The target, an AsnC family protein from Paracoccus or possibly one domain of it, had the sequence: MRPVFVQFRCVPGQTYAVADAIYEREIVSELYSTSGDYDLMAKVYIPEDEDVGHYLSENLFGIDGIMRTLTTMTFKAF

The starting binder, a 126-residue nanobody (VHH), had the sequence: DVQLVESGGGLVQAGGSLRVSCAASGRLSKYIAMGWFRQAPGKEREFVAAITSRRGRTYYADSVKGRFTISRDSAKNTVYLQMNSLKPEDTAVYYCAAQDRGFFLSFEEADRVNYWGQGTQVTVSS

The two are predicted to dock like this:
């Protein structure tokens, strides 16, 4: 499994509802509210045989209340 | 309160199959994930497989992918591990594991497991 990090900018007033929907998808091992340009940050595990973009679109990006996302791929854990 | 009871361990020849079961008692509504770890003599307990409660997502250690299948019977709150194409290196005590609400499964961290079963021995002869 491969971890990727996804940040979410949410419609004002909908951050907690989006966070609940993300959590309920059961693919996220960590989820935080954040300051700055984004409202949430998730650590997502993706099966090795899945396309990252398709997996995220299928499981996360259809959630109501998401305005935009930023996906950060990882290469090596220290 | 919470008890995890494993069954189905035993001795099997290499290439064979075995199914182990884990029945939970007590506070069934508390689980968000259940799964299996194993411990071979002289080694640390390692993750094998997990299944999430709501969506039934499955996760496997690389060493068992394609050979082992985790499943559940929601009516009985029982989790099964079907082990096919068994190898001598699969010999271990297999522990049922359960995680509470508010806790996501971490495949590398036994420390996040809230409840353990007593273990069931699986022995694969060459």

The site comprised a helix bearing target Asp20 and Tyr23 to Arg25, the loop from target Glu26 to Val28, adjoining strands, and the nearby N-terminus. The nanobody initially engaged it through CDR2 and CDR3. Numbering is sequential along each chain rather than by an antibody scheme, and residues belong to the binder unless marked as the target's. All structures and effects were computationally predicted, and none was tested experimentally. Each design was built on and compared with the best one so far, termed the baseline.

The first design combined Ser53Trp in CDR2 with Phe107Val in CDR3. Ser53 had grazed target Glu26, and Phe107 had rested against target Met1. The modelled interaction became stronger, and this design became the baseline. Trp53 still only grazed the target and Val107 had no persistent contact, but the pose shifted. Tyr31 now hydrogen-bonded to target Asp20 and lay against target Tyr23, while Phe104 left target Ser29. The benefit was probably indirect and could not be assigned to either substitution.

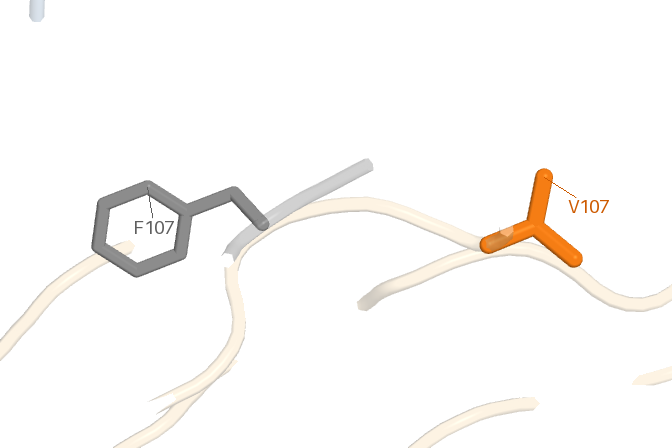
Phe107Val, with the old binder overlaid on the new pose and no target residue near enough to draw; close-ups show old side chains in gray, new ones in orange and target residues in blue. Dashes in these pictures mark polar contacts in a single prediction; a bond that most other predictions lack is treated as absent in the text.

Tyr59Ala shortened a CDR2 side chain that touched target Met1 and hydrogen-bonded to the backbone of target Glu26. The design ranked lower. Ala59 kept only the Met1 contact, and CDR3 rearranged, losing the backbone hydrogen bond between Phe103 and target Ser29. A large ring at position 59 may have helped seat both loops.

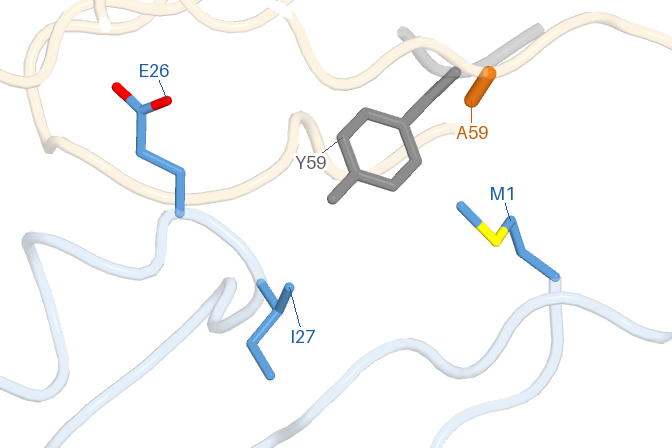
Tyr59Ala beside target Met1, Glu26 and Ile27.

Glu108Phe and Glu109Arg were introduced together in CDR3. Glu108 had no regular partner, whereas Glu109, though close to the like-charged target Glu30, formed a salt bridge with target Lys43 and a hydrogen bond with target Tyr45. The calculation strongly disfavored the pair and gave no reliable binding pose. Turning a salt bridge into repulsion was a plausible cause, although Phe108 may have contributed.

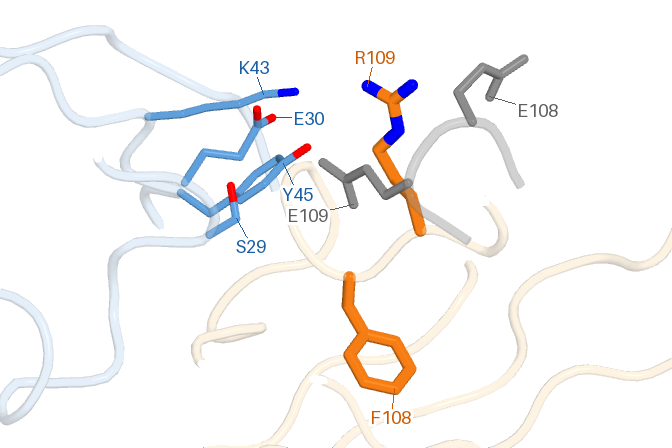
Glu109Arg and Glu108Phe, overlaid on the baseline pose, with target Ser29, Glu30, Lys43 and Tyr45.

Tyr31Arg replaced the CDR1 ring that hydrogen-bonded to target Asp20 and covered target Asp20, Tyr23 and Glu24. The substitution was predicted to be harmful. Arg31 only brushed target Asp20, and Phe103 lost its backbone bond to target Ser29. Despite the complementary charge, a flexible chain apparently could not replace the flat ring on this helix.

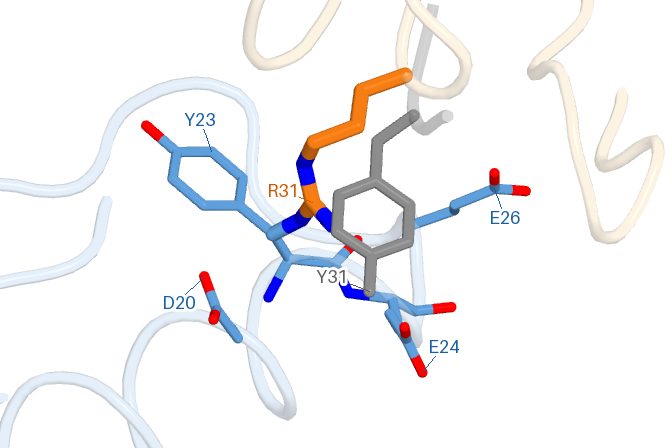
Tyr31Arg beside target Asp20, Tyr23, Glu24 and Glu26.

Another design paired Arg55Thr in CDR2 with Arg101Lys in CDR3. Arg55 had formed a salt bridge and a hydrogen bond with target Glu24 and stretched along target Arg25 and Glu26, while Arg101 had leaned on target Tyr23. The modelled interaction was much weaker. Lys101 preserved its contact, but Thr55 reached only target Glu26, to which Arg57 and Tyr59 each lost a contact. Loss of the long cationic side chain at position 55 was the likelier cause, though it was not isolated.

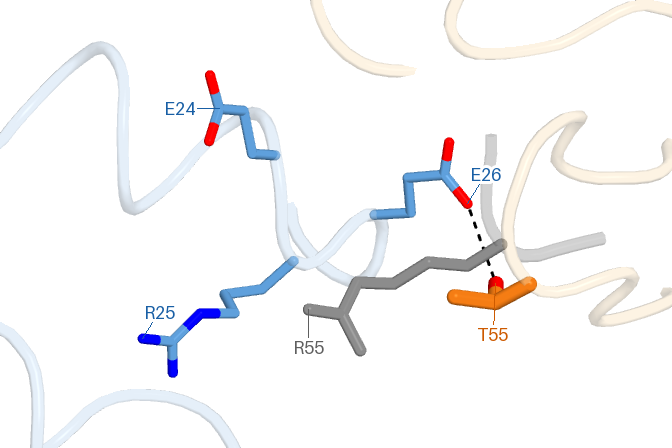
Arg55Thr beside target Glu24, Arg25 and Glu26.

Thr52Asp and Arg57Asn both altered CDR2. Thr52 had hydrogen-bonded to target Glu26, and Arg57 had lain across target Glu26 and Ile27, bonding to target Asn59 and the backbone of target Arg25. This design ranked far lower, with no dependable placement on the target. Aspartate would be expected to repel target Glu26, and asparagine lacks the reach of arginine, so either could have been responsible.

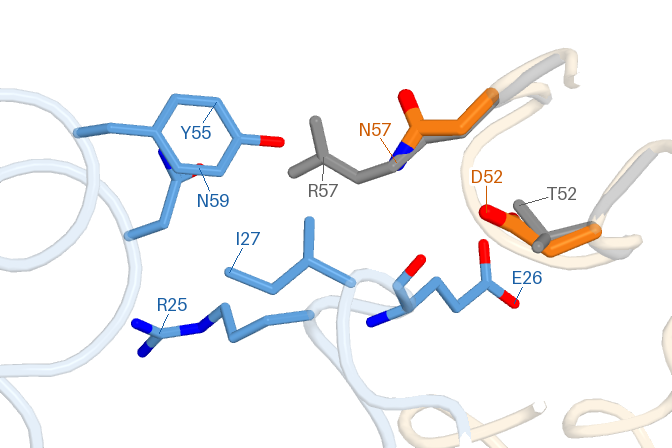
Arg57Asn and Thr52Asp, overlaid on the baseline pose, with target Arg25, Glu26, Ile27, Tyr55 and Asn59.

Arg101Gly was combined with Phe103Gln in CDR3. Arg101 had contacted target Tyr23, and Phe103 had nestled against target Ile27, Val28, Ser29 and Tyr45, pairing its backbone with that of Ser29. The pair was predicted to be very harmful. Gly101 scarcely reached the target, and Gln103 moved toward target Tyr23 and Glu26, giving up the backbone pairing. Tyr31 and Arg112 also lost contacts. Both substitutions removed packing surface, and their effects could not be separated.

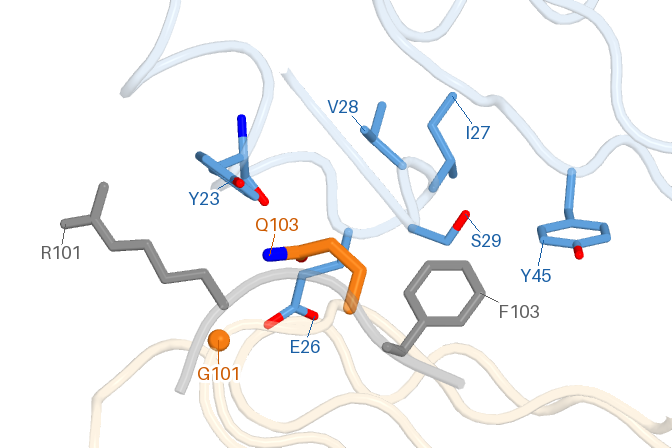
Phe103Gln and Arg101Gly with target Tyr23, Glu26, Ile27, Val28, Ser29 and Tyr45.

Phe103Ser changed the same residue alone, removing the ring that lay between target Ile27 and Tyr45. The modelled interaction weakened sharply. Ser103 merely skimmed target Glu26, Ile27 and Val28, the backbone pairing disappeared, and Tyr31 no longer rested on target Asp20. This suggested that a large nonpolar side chain anchored CDR3 at the edge of the target strand.

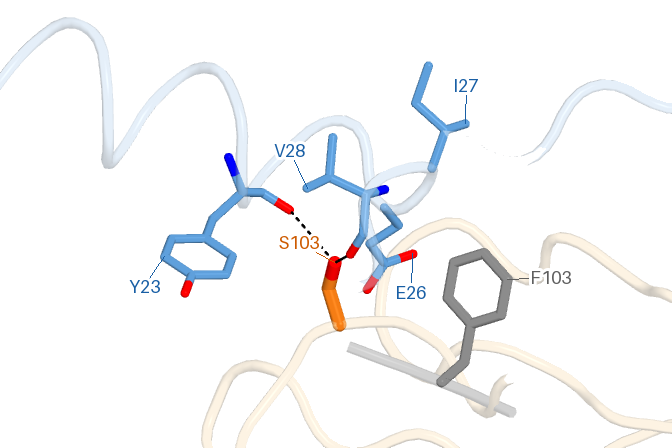
Phe103Ser, with the old binder overlaid on the new pose, beside target Tyr23, Glu26, Ile27 and Val28.

Trp53Ile exchanged a CDR2 residue whose only contact was a light one with target Glu26. The calculation heavily disfavored it. Ile53 had no lasting contact, and although Gly102 gained a backbone hydrogen bond to target Tyr23, Tyr31 lost its hold on target Asp20 and Tyr23. Since those Tyr31 contacts had appeared in the design that introduced Trp53, the tryptophan probably helped position CDR1.

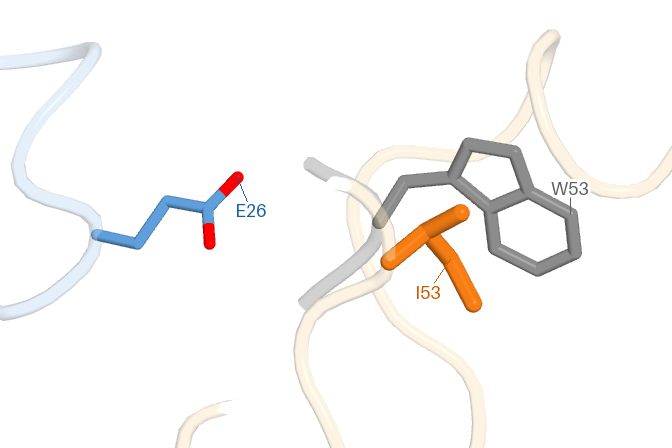
Trp53Ile beside target Glu26.

Tyr31Gln placed a neutral amide where the tyrosine had met target Asp20, Tyr23 and Glu24. The design ranked below the baseline. Gln31 made only glancing contact with these residues, and a new salt bridge from Arg101 to target Asp20 did not compensate. The ability to hydrogen-bond seemed insufficient without the ring.

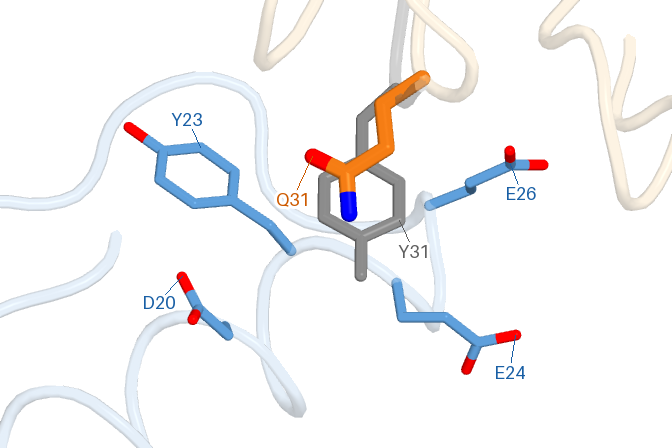
Tyr31Gln beside target Asp20, Tyr23, Glu24 and Glu26.

Ala33Ser in CDR1 accompanied Tyr59Trp in CDR2. Ala33 had no consistent target contact, while Tyr59 touched target Met1 and bonded to the backbone of target Glu26. The pair was predicted to be helpful and was carried forward in the new baseline. Ser33 likewise stayed clear of the target. Trp59 gave up the hydrogen bond but spread over target Met1, Tyr45, Ile46 and Pro47, and Leu105 also reached target Met1. Together with the alanine result, this suggested that broad nonpolar coverage mattered more here than the hydroxyl, although a role for Ser33 was not excluded.

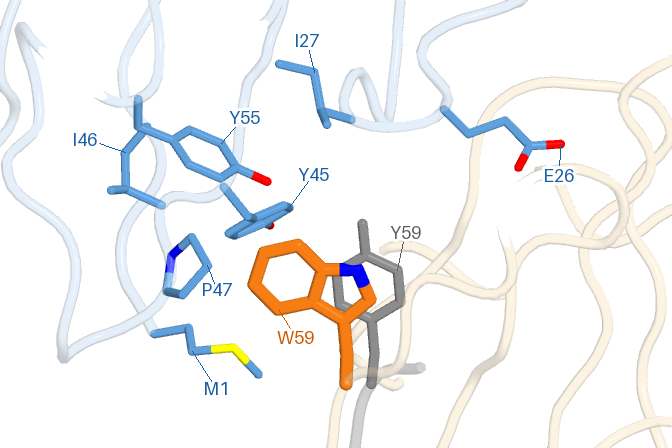
Tyr59Trp with target Met1, Glu26, Ile27, Tyr45, Ile46, Pro47 and Tyr55.

Tyr31Glu put an acid in place of the ring contacting target Asp20, Tyr23 and Glu24. The modelled interaction got weaker. Glu31 made only marginal contacts, even though Arg54 and Arg101 gained salt bridges to target Glu24 and Asp20, respectively. Repulsion from the acidic helix may have added to the cost of losing the ring.

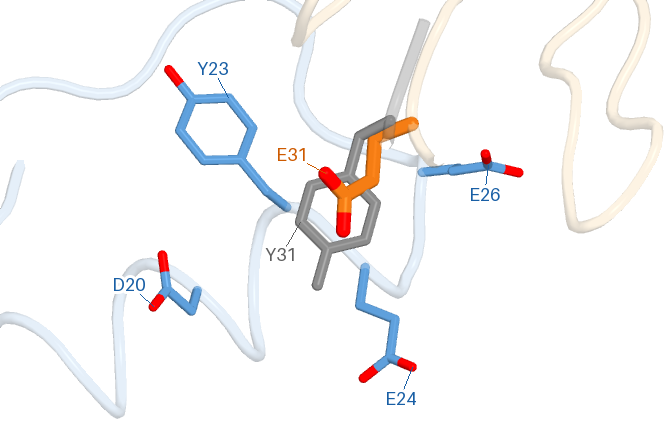
Tyr31Glu beside target Asp20, Tyr23, Glu24 and Glu26.

Gly56Leu and Arg57Pro changed adjacent CDR2 positions. Gly56 had lightly touched target Glu26, and Arg57 had engaged target Arg25, Glu26, Ile27 and Asn59. The design ranked well below the baseline and yielded no trustworthy pose. Proline cannot supply arginine's hydrogen bonds, and both substitutions restrict the backbone, so the loop may also have been distorted.

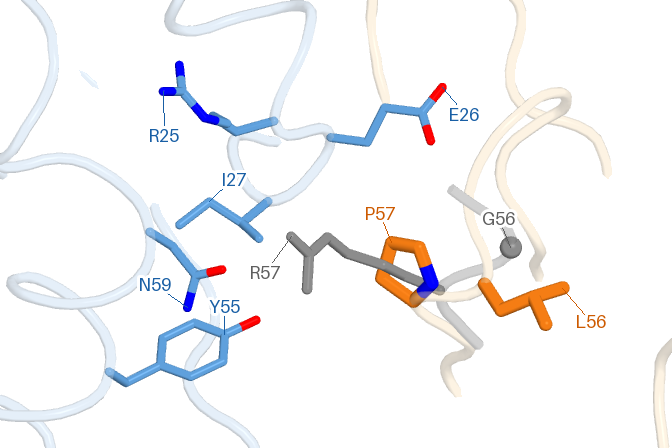
Arg57Pro and Gly56Leu, overlaid on the baseline pose, with target Arg25, Glu26, Ile27, Tyr55 and Asn59.

Tyr31Val was paired with Leu105Ser. Tyr31 had covered the helix around target Tyr23, and Leu105, in CDR3, had sat against target Met1 and Tyr45. The combination was strongly disfavored, and the binder could not be placed with confidence. Shrinking side chains at two separate patches probably removed too much packing, though the share of each remained unknown.

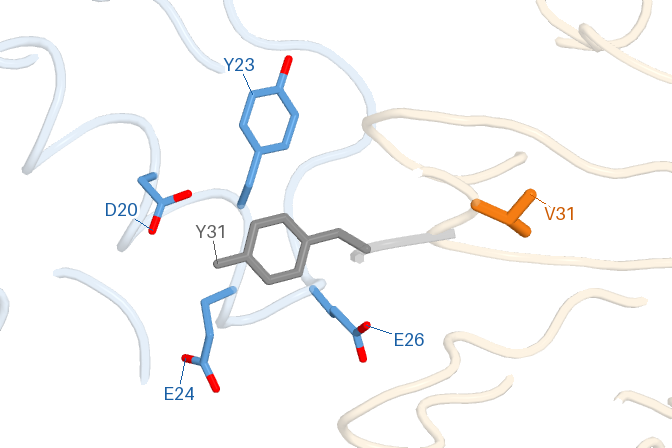
Tyr31Val, overlaid on the baseline pose, with target Asp20, Tyr23, Glu24 and Glu26.

Gly102Arg added a long side chain where CDR3 passed close to target Tyr23, Val28 and Ser29 with little contact. It was predicted to be highly harmful, leaving no credible pose. There may have been no room for arginine, or the loop may have needed a backbone conformation that glycine adopts more readily.

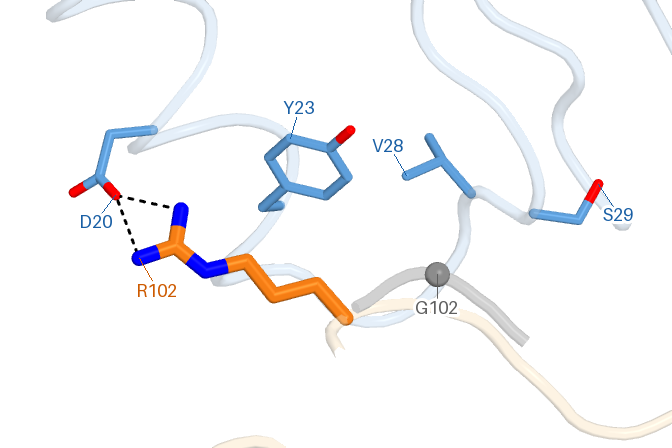
Gly102Arg with target Asp20, Tyr23, Val28 and Ser29.

Tyr31Arg was tried again, now alongside Ser33 and Trp59, where Tyr31 still contacted target Asp20, Tyr23 and Glu24. The modelled interaction became far weaker. This time Arg31 formed a salt bridge with target Asp20, but it reproduced none of the ring's packing. Shape thus appeared to matter more than charge at this position.

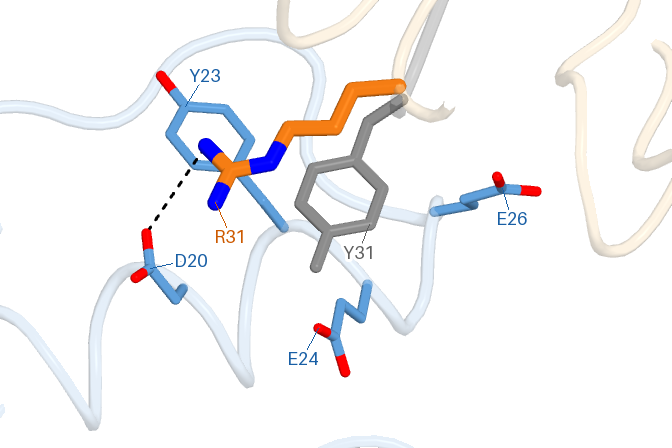
Tyr31Arg in the Trp59 background, beside target Asp20, Tyr23, Glu24 and Glu26.

Phe104Ala trimmed a CDR3 residue that had touched target Tyr23, Val28 and Ser29 in the starting design but had no persistent contact in the baseline. The design ranked far higher and became the baseline. Ala104 also lay off the target, and the only new contact was between framework Phe47 and target Met1. That hardly explained so large a gain, although removing an unengaged ring may have let the loop settle.

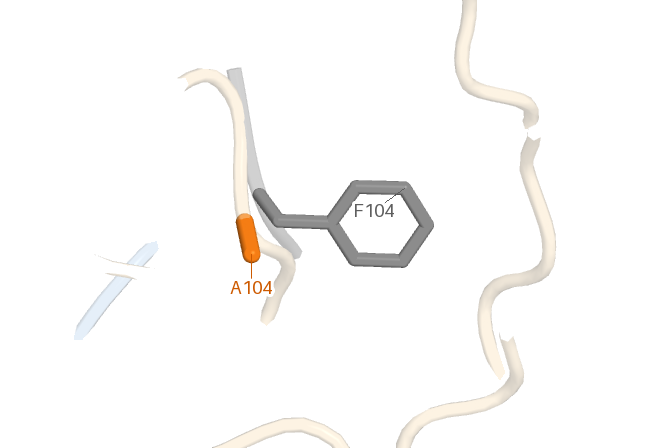
Phe104Ala, with no target residue near enough to draw.

Arg55Trp was combined with Phe103Gln. Arg55 had formed the salt bridge to target Glu24, and Phe103 had contacted target Ile27 through Ser29 and Tyr45. The calculation disfavored this design by a wide margin. Trp55 kept the other hydrogen bonds and packing but not the salt bridge, while Gln103 touched only target Ser29, without backbone pairing. Phe47 and Trp59 also lost contacts. Given the serine result, the change at position 103 might have sufficed, leaving the effect of Trp55 uncertain.

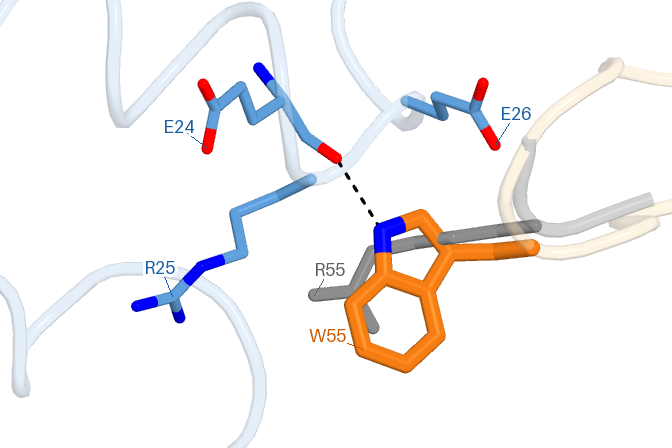
Arg55Trp beside target Glu24, Arg25 and Glu26.

Thr52Ser and Phe103Ile each preserved the general character of the side chain. Thr52 had hydrogen-bonded to target Glu26, and Phe103 had spanned target Ile27, Val28, Ser29 and Tyr45. The design ranked lower. Ser52 retained its contacts, and Ile103 made backbone bonds to target Val28 and Ser29 but packed only against target Ile27. Trp59 also came away from target Tyr45, Ile46 and Pro47. Isoleucine probably filled the site less well than the ring, though Ser52 was not tested alone.

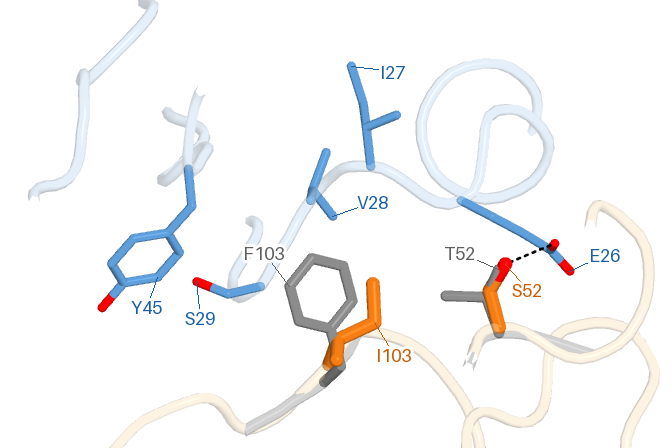
Phe103Ile and Thr52Ser with target Glu26, Ile27, Val28, Ser29 and Tyr45.

The best design overall carried Ala33Ser, Ser53Trp, Tyr59Trp, Phe104Ala and Phe107Val. It ranked far above the starting nanobody, and its interface was predicted with confidence.

Its sequence was: DVQLVESGGGLVQAGGSLRVSCAASGRLSKYISMGWFRQAPGKEREFVAAITWRRGRTWYADSVKGRFTISRDSAKNTVYLQMNSLKPEDTAVYYCAAQDRGFALSVEEADRVNYWGQGTQVTVSS

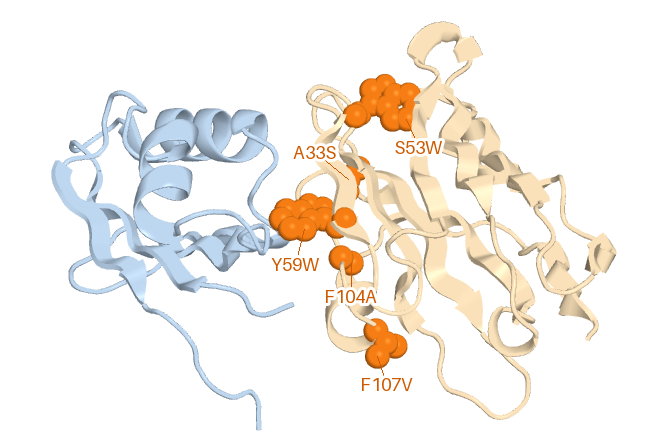
The whole final complex, with the target in pale blue, the binder in pale orange and side chains that differ from the start as orange spheres.

Overall, the predictions favored aromatic side chains on three patches: Tyr31 on the helix at target Asp20 and Tyr23, Phe103 against target Ile27 through Ser29 and Tyr45, and Trp59 over target Tyr45 through Pro47. They also favored bulky Trp53, apparently as a support, glycine over arginine at position 102, and alanine over phenylalanine at position 104.

Around this core, the preferred designs kept a hydroxyl at position 52 for target Glu26, long cationic Arg55 and Arg57 along target Glu24 through Ile27, nonpolar Leu105 on target Met1 and Tyr45, and acidic Glu109 facing target Lys43. Support for these was less direct, because each was changed only alongside another residue. The calculations argued against trading the interface rings for small, polar or charged side chains, even when a salt bridge resulted, and more tentatively against placing like charges next to target Glu26 or Lys43 and restricting the CDR2 backbone.